User: The target is a GED domain-containing protein from the TACK group: MAEEAPQATRRGQLEEARRALELALRELEEYRKDRETLRLRDACEKGWLAALLATDVLLAKHGFKKPESYAERRTLLRELEKKVPETAELGLRDRFGARGYYLHILGYHEGSLKDEEVAEELEKVKKYVEDVEKLLET

My starting antibody Fv is: VH: QVQLVQSGAEVKKPGASVKVSCKASGYTFRRYITHWVRQAPGQGLEWMGYIWAMIEEIKYNEKFKGKATMTSDTSASTAYMELSSLRSDDTAVYYCARSDVNSYSLEYWGQGTTVTVSS VL: DIVMTQSPSTLSASVGDRVTITCKASQSVGDDLAWYQQKPGKAPKLLISDATTLESGVPSRFSGSGSGTEFTLTISSLQPDDFATYFCQQYEYFPLTFGQGTKLEIK

The predicted pose of the binder on its target:
């Protein structure tokens, strides 16, 4: 009963990463309409999730085991640079790290980002996911 | 403490429907994935699918599409599974279970809900 | 679907024995493999994730090994509480699939 190649759980996570980013942008747009404070925190949480999921898809493509923490993801991205120098050229490890600080720590947990700052961070996530997508195509 | 508490046993006639609930406590429900797993009497475990409330995603094992409908109420921290057009071979224990978003090992399980379908 | 095949299906053993249960995947699942213990009338309990990681609160006599297509659960010195049914489960590919189970019985 092996008629089709099974879908890897980690590859499905790129679709989930795009969905999380889409929902984050929607939350930001709704915040700008109604100014409900929790929308901005939710947007940050979903933006951070998108970066996490995209990172995990890229690591899985290159045979790394599933990371369990922010720190482990940073470590594995450093190891990935040895296999795929383009990831270092694109700065993926540092970009991932910055998204964790701004979106997860400042945006979600502390609630200290303004909507303009959240918009900037989500745009950086969008570019991060797009860059991961291009690397997955090669 | 993480806990998943399921609704009680159900006895149904063929053709009926049943809705099983799974109430989560001790964690933020939407940040984890809730899976459903079935075990027919004397049989092994079958993964039925999951619901991931944070991104509004539901994934079904193809075997159970059309049989099972998964929903959730995030404000009540509760996942639901409805089984339709019940047949005697739907008799089983149905479990909910939680996993992390980046690993689908099933860390915490509900106590199970026995659904019996008999005439 | 990835077929997970456990051996043996039933295993008779005595307290103090070293017990080994094998799980084979129909294709590589990397390290994305879990082991569960289930006692009659109870929900399964996660013992090991990622092939080798012992879950919190699980006795150290349990260990997991293997990667790719072949995996082993070992109980180093069997205790009375360990008589149960054991399942492996892969989570590298959808749908998630379980092995058929290994029933560990008192000899």
């Amino acid at each position: 009963m092996a008629e089709e190649a099974p879908q890897a759980t980690r590859r499905g996570q790129l679709e989930e990463a795009r969905r999380a980013l889409e929902l984050a942008l929607r939350e930001l747009e709704e915040y700008r309409k109604d100014r409900e404070t929790l929308r901005l925190r939710d947007a940050c949480e979903k933006g951070w999730l998108a970066a996490l999921l995209a990172t995990d898809v890229l690591l899985a493509k290159h045979g790394f085991k599933k990371p369990e923490s922010y720190a482990e993801r940073r470590t594995l991205l450093r190891e990935l640079e040895k296999k795929v120098p383009e990831t270092a050229e694109l700065g993926l490890r540092d970009r991932f790290g910055a998204r964790g600080y701004y979106l997860h720590i400042l945006g979600y947990h502390e609630g200290s980002l303004k909507d303009e700052e959240v918009a900037e961070e989500l745009e950086k996530v969008k570019k991060y996911v797009e860059d991961v997508e291009k690397l997955l195509e090669t | 403490q993480v806990q998943l508490v399921q609704s009680g046993a159900e006895v149904k006639k063929p053709g009926a429907s049943v809705k099983v609930s799974c109430k989560a406590s001790g964690y933020t429900f939407r940040r984890y994935i809730t899976h459903w797993v079935r075990q027919a009497p004397g049989q092994g475990l079958e993964w039925m699918g999951y619901i991931w409330a944070m991104i509004e995603e539901i994934k079904y094992n193809e075997k159970f599409k059309g049989k099972a409908t998964m929903t959730s109420d995030t404000s009540a921290s509760t996942a639901y599974m409805e089984l339709s057009s019940l047949r005697s071979d739907d008799t089983a224990v149905y479990y909910c279970a939680r996993s992390d978003v980046n690993s689908y090992s099933l860390e915490y399980w509900g106590q199970g809900t026995t659904v019996t379908v008999s005439s | 679907d990835i077929v997970m095949t456990q051996s043996p299906s039933t295993l008779s053993a005595s307290v103090g024995d070293r017990v080994t249960i094998t799980c084979k995947a129909s294709q590589s699942v990397g390290d994305d493999l879990a082991w569960y213990q289930q006692k009659p009338g109870k929900a399964p309990k996660l013992l090991i994730s990622d092939a080798t990681t012992l879950e919190s609160g699980v006795p150290s006599r349990f260990s997991g090994s293997g990667s790719g297509t072949e995996f082993t659960l070992t109980i180093s010195s069997l205790q009375p509480d360990d008589f149960a049914t054991y399942f492996c489960q892969q989570y590298e590919y959808f749908p998630l699939t379980f092995g058929q189970g290994t029933k560990l019985e008192i000899k």

Where does it sit?

Model: VH lies against helices bearing the target's E16, R19, E45 and L49, while VL CDR-L3 runs along the target's P6 to T9. Binder residues always carry VH or VL here, and numbering is sequential along each chain. All structures and effects described are a model's predictions, unverified by experiment.

User: True or false: VH R31H would outperform the starting design in binding.

Model: True, it is predicted to, and it becomes the baseline. In CDR-H1, the arginine forms a salt bridge with E45 and both packs against and hydrogen-bonds to Y108. Histidine makes only a hydrogen bond to E45, while VH E56 gains a backbone hydrogen bond to R19. These contacts don't readily explain the improvement.

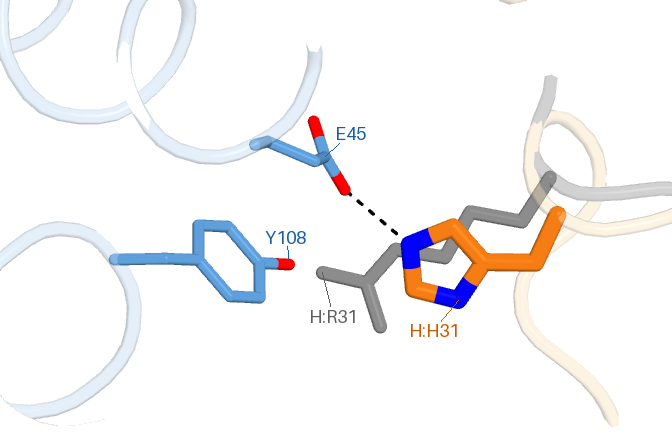
VH R31H near E45 and Y108, with the old side chain gray, the new one orange and target residues blue. In every panel, a dashed line is a polar contact in that particular model; the description keeps to bonds found in a majority of the models.

User: Does VH N102K improve affinity?

Model: No, predicted affinity drops, so the baseline stays. This CDR-H3 asparagine hydrogen-bonds to the backbone of P67. Lysine trades that for packing and a salt bridge with E68, and VH E56 loses its backbone bond to R19. A long, positive side chain may fit poorly here.

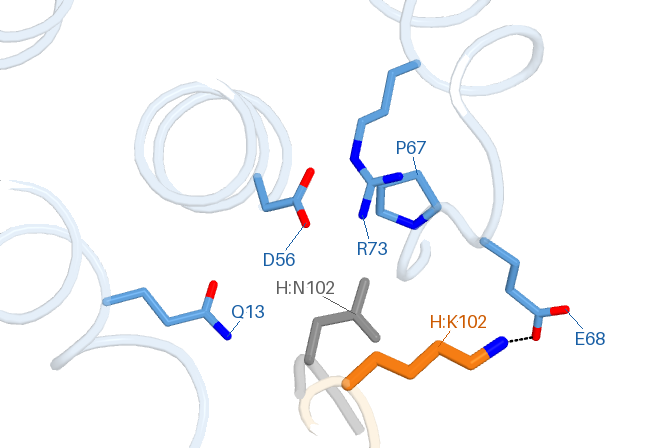
VH N102K with the target's D56, P67, E68 and R73.

User: Tell me what VH M54N does to affinity.

Model: It lowers it sharply in the model and is dropped. The CDR-H2 methionine rests against E45 and L49, whereas asparagine hydrogen-bonds to K46. The VH E56 backbone bond to R19 also goes. The new polar contacts probably cannot replace nonpolar packing on L49.

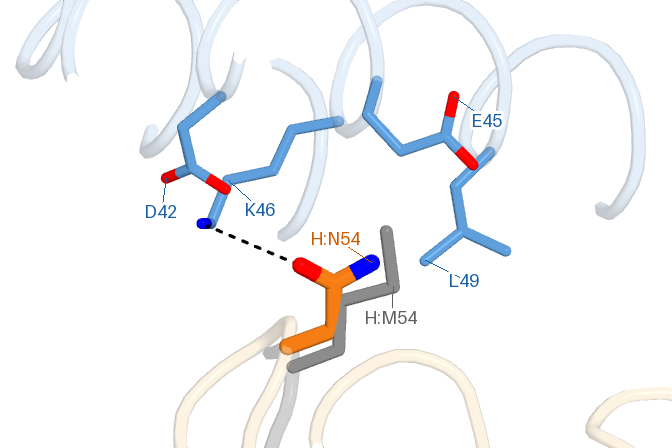
VH M54N with the target's E45, K46 and L49.

User: If we swap in VH K59Y and VL Y93N, does the binder hold on any differently?

Model: Yes, it is predicted to lose much of its hold, so neither is kept. In the baseline, VH K59 in CDR-H2 only grazes Q7, while VL Y93 in CDR-L3 lies against P6 and A8. The variant cannot be placed reliably, so its contacts are unknown, and this step cannot separate the mutations.

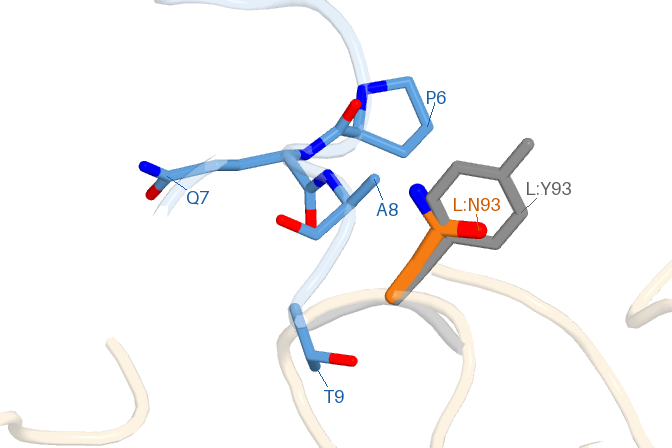
VL Y93N overlaid on the baseline's pose, beside the target's P6 to T9.

User: Should I be worried or hopeful about VL E92R?

Model: Worried: binding is predicted to worsen greatly, and the baseline stands. The CDR-L3 glutamate hydrogen-bonds with T9, including backbone to backbone. Arginine might be repelled by the nearby R10, but the variant's position is too uncertain to tell.

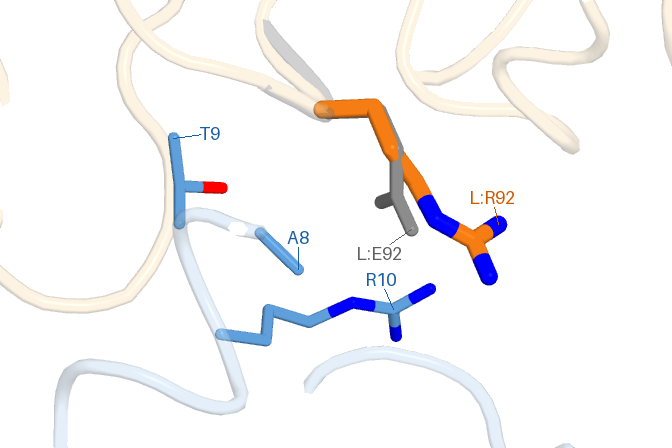
VL E92R overlaid on the baseline's pose, beside the target's A8, T9 and R10.

User: Gain, loss or no change from VH W52F with VH V101Y?

Model: A predicted gain, and both join the baseline. In CDR-H2, tryptophan touches E16, L49 and L53, while the smaller phenylalanine keeps only L49. In CDR-H3, tyrosine retains valine's backbone hydrogen bond to Q13, covers L49, L52 and L53, and hydrogen-bonds to R73. VH Y50 also gains a hydrogen bond to E16, and VH N102 settles against D56. Tyrosine plausibly suits a leucine patch with a polar rim, though neither mutation can be credited alone.

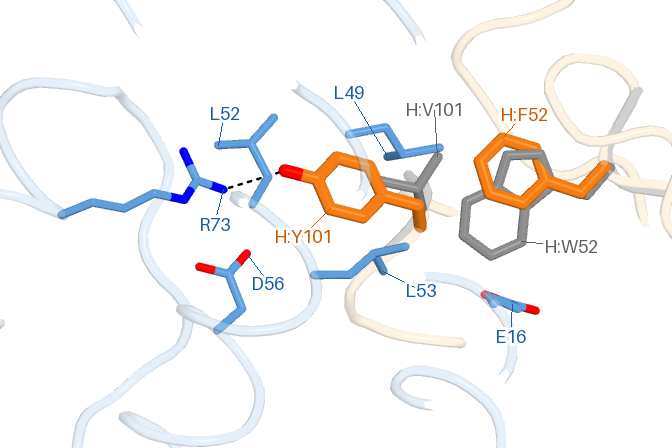
VH W52F and VH V101Y with the target's E16, L49, L52, L53 and R73.

User: True or false: VH Y104Q with VL D32Y would outperform the baseline.

Model: False, the pair is expected to underperform badly and is set aside. In CDR-H3, glutamine touches T9 as tyrosine does. In CDR-L1, aspartate's salt bridge to R10 gives way to tyrosine packing. Losing that charge pair may matter, but contacts shift elsewhere too, including loss of the bond from VH Y50 to E16.

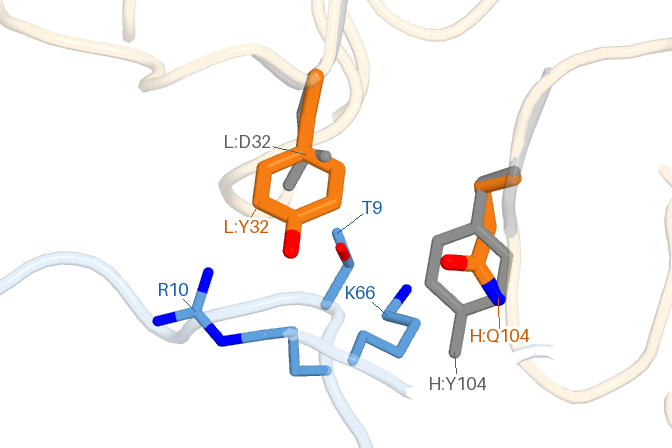
VH Y104Q and VL D32Y near the target's T9, R10 and K66, with the baseline overlaid on the new pose.

User: Does combining VL E92V and VL F94W improve affinity?

Model: No, computed affinity drops steeply, so neither is kept. Both CDR-L3 positions preserve their backbone pairing, with T9 and Q7 respectively. However, valine loses another hydrogen bond to T9 and the salt bridge that glutamate makes with R10 in this baseline. Tryptophan leans on Q7 where phenylalanine leans on T9, and VH E56 loses its salt bridge to R19. Either mutation could contribute.

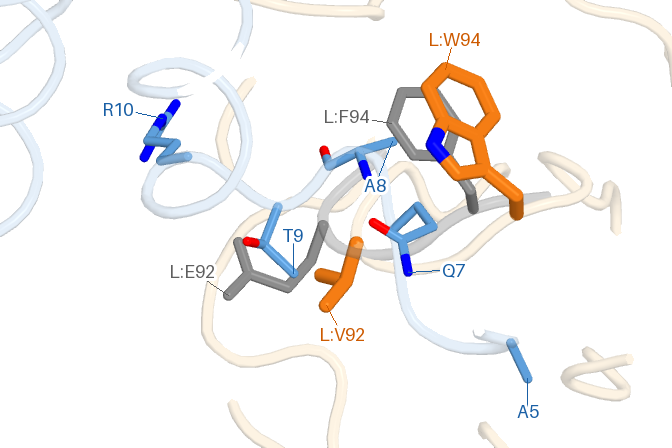
VL E92V and VL F94W with the target's Q7 to R10.

User: Tell me what VL Y93S does to affinity.

Model: It lowers predicted affinity greatly, so tyrosine stays. The ring lies against P6 and A8, whereas serine merely brushes Q7, A8 and T9. VH Y101 also loses its backbone bond to Q13. This loop seems to need a broad side chain to rest on.

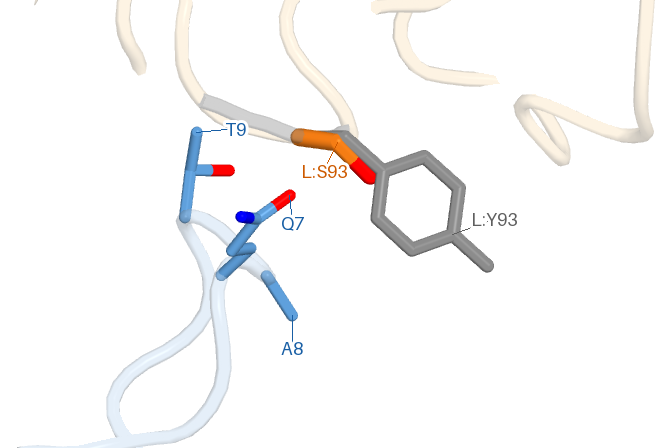
VL Y93S near the target's Q7, A8 and T9, with the baseline overlaid on the new pose.

User: If we swap in VL F94W alone, does the hold change?

Model: Yes, the modelled hold weakens, and phenylalanine stays. Tryptophan keeps the backbone bond to Q7 and the packing on T9, and adds packing on Q7, so the contacts don't explain the loss. The drop is smaller than with VL E92V included, suggesting that valine carries its own cost.

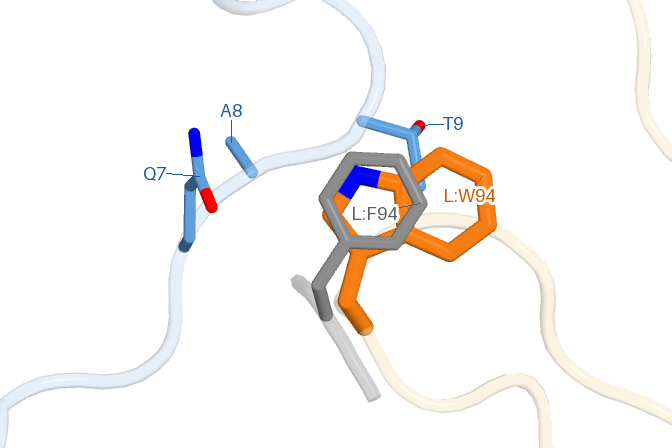
VL F94W with the target's Q7, A8 and T9.

User: Should I be worried or hopeful about VH N102R?

Model: Worried, as binding is predicted to worsen, so it is not kept. The asparagine now hydrogen-bonds to D56 and the P67 backbone, and packs against D56 and K66. Arginine keeps P67 and K66, and adds a salt bridge to E68 and a backbone bond to Q13. But it loses D56 and brings positive charge near R73, which may outweigh those additions.

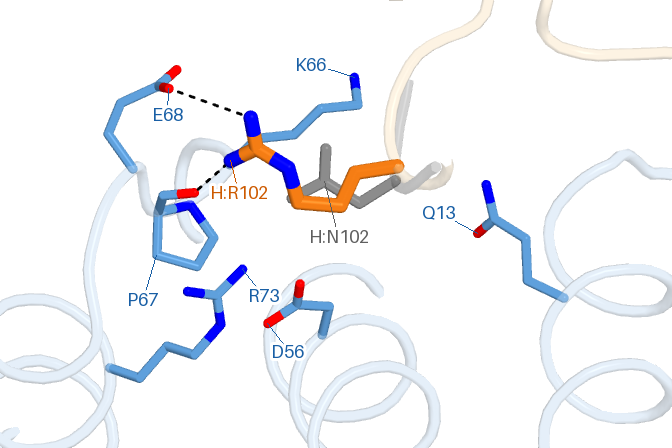
VH N102R with the target's D56, K66, P67, E68 and R73.

User: Gain, loss or no change from VH E57S?

Model: A predicted gain, carried into the baseline. The CDR-H2 glutamate presses against E16, putting two negative charges together. Serine keeps the contact and adds a hydrogen bond, probably relieving repulsion. Elsewhere, VH Y104 gains packing on Q13 and VL D50 a backbone bond to K65, while VH Y101 loses its bond to Q13.

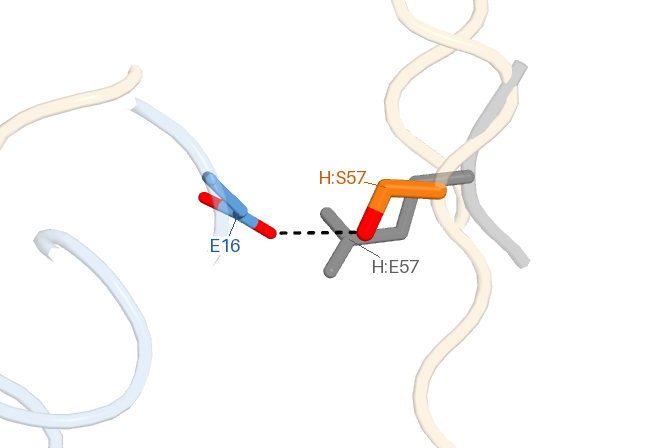
VH E57S with the target's E16.

User: True or false: VH N102R would outperform this updated baseline.

Model: False, it is again expected to underperform, and asparagine stays. Arginine reaches E68 but sits near R73, giving up contacts with R10, D56 and K66. As with lysine, a salt bridge to E68 apparently does not make up for replacing the compact, neutral residue.

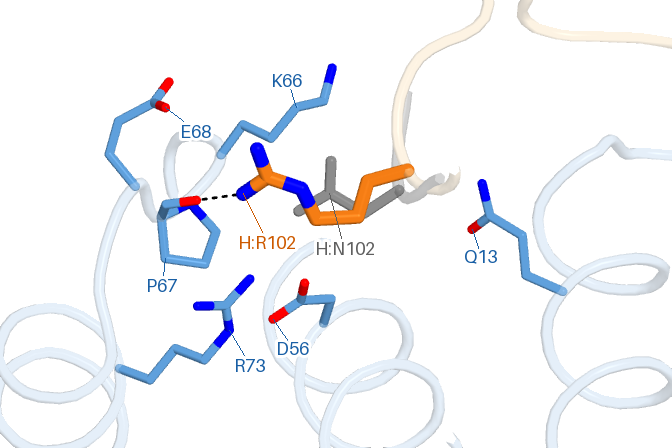
VH N102R in the updated baseline, with the target's D56, K66, E68 and R73.

User: Does VL G30D with VL F94L improve affinity?

Model: No, predicted affinity falls a long way, and both are dropped. The CDR-L1 glycine has no stable contact, while aspartate forms a salt bridge with R10. Leucine keeps phenylalanine's contacts with Q7 and T9. VL D50 and VL T52 lose hydrogen bonds to K65, which may contribute, but the contacts at the mutated positions don't explain the fall.

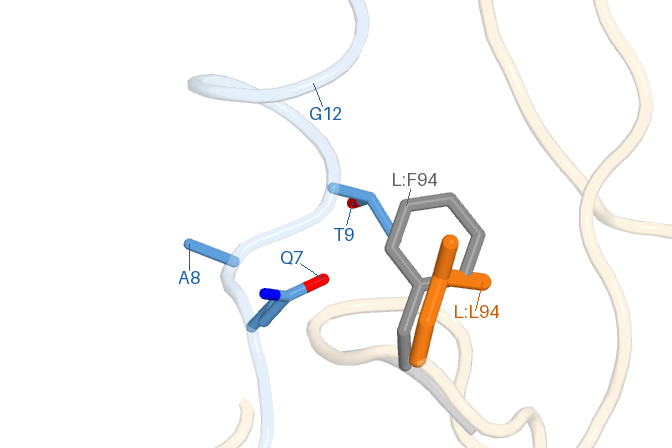
VL F94L with the target's Q7, A8, T9 and G12.

User: Tell me what VH R30Y does to affinity.

Model: It leaves predicted affinity about the same, so the baseline stands. The CDR-H1 arginine forms a salt bridge with E45 and a hydrogen bond with Y108. Tyrosine instead hydrogen-bonds to D42 and K46, and VH H31 loses its bond to E45. The gains and losses seem to cancel.

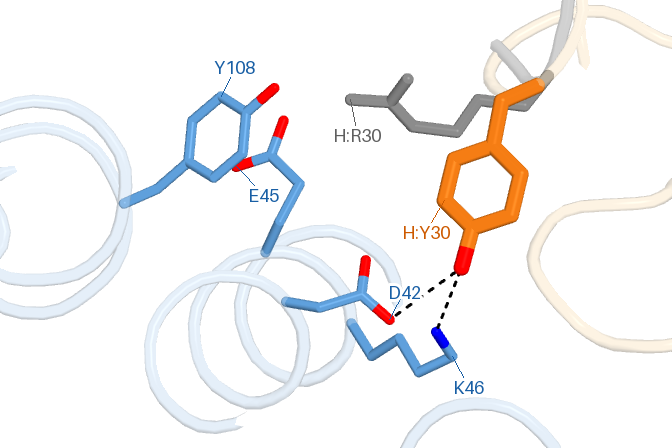
VH R30Y with the target's D42, E45, K46 and Y108.

User: Which design comes out best?

Model: The one carrying VH R31H, VH W52F, VH V101Y and VH E57S, predicted to bind far better than the start: VH: QVQLVQSGAEVKKPGASVKVSCKASGYTFRHYITHWVRQAPGQGLEWMGYIFAMIESIKYNEKFKGKATMTSDTSASTAYMELSSLRSDDTAVYYCARSDYNSYSLEYWGQGTTVTVSS VL: DIVMTQSPSTLSASVGDRVTITCKASQSVGDDLAWYQQKPGKAPKLLISDATTLESGVPSRFSGSGSGTEFTLTISSLQPDDFATYFCQQYEYFPLTFGQGTKLEIK

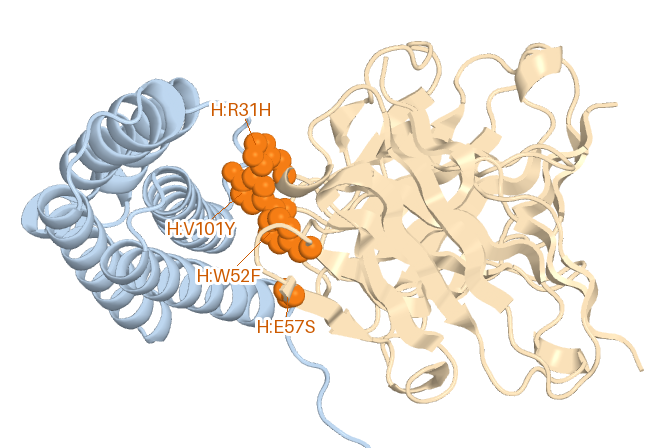
The final complex, with the target pale blue, the binder pale orange and side chains that differ from the start as orange spheres.

User: What does this target want from a binder?

Model: On the helices, the predictions favor nonpolar cover for L49, L52 and L53, supplied by VH M54 and the pairing of VH F52 with VH Y101. Around that patch, they favor a small, neutral hydrogen-bonding residue at VH 57 facing E16, histidine at VH 31 near E45, and asparagine at VH 102 between D56 and P67. VH 30 tolerates arginine or tyrosine.

Along P6 to R10, they favor backbone pairing with CDR-L3, tyrosine at VL 93 and phenylalanine at VL 94. Acidic residues at VL 92 and, less certainly, VL 32 also appear worth keeping near R10.

They disfavor negative charge against E16, long positive side chains at VH 102, small polar replacements at VH 54 or VL 93, and tryptophan at VL 94. An added salt bridge alone is a poor guide, since several variants gain one and are still predicted to bind worse.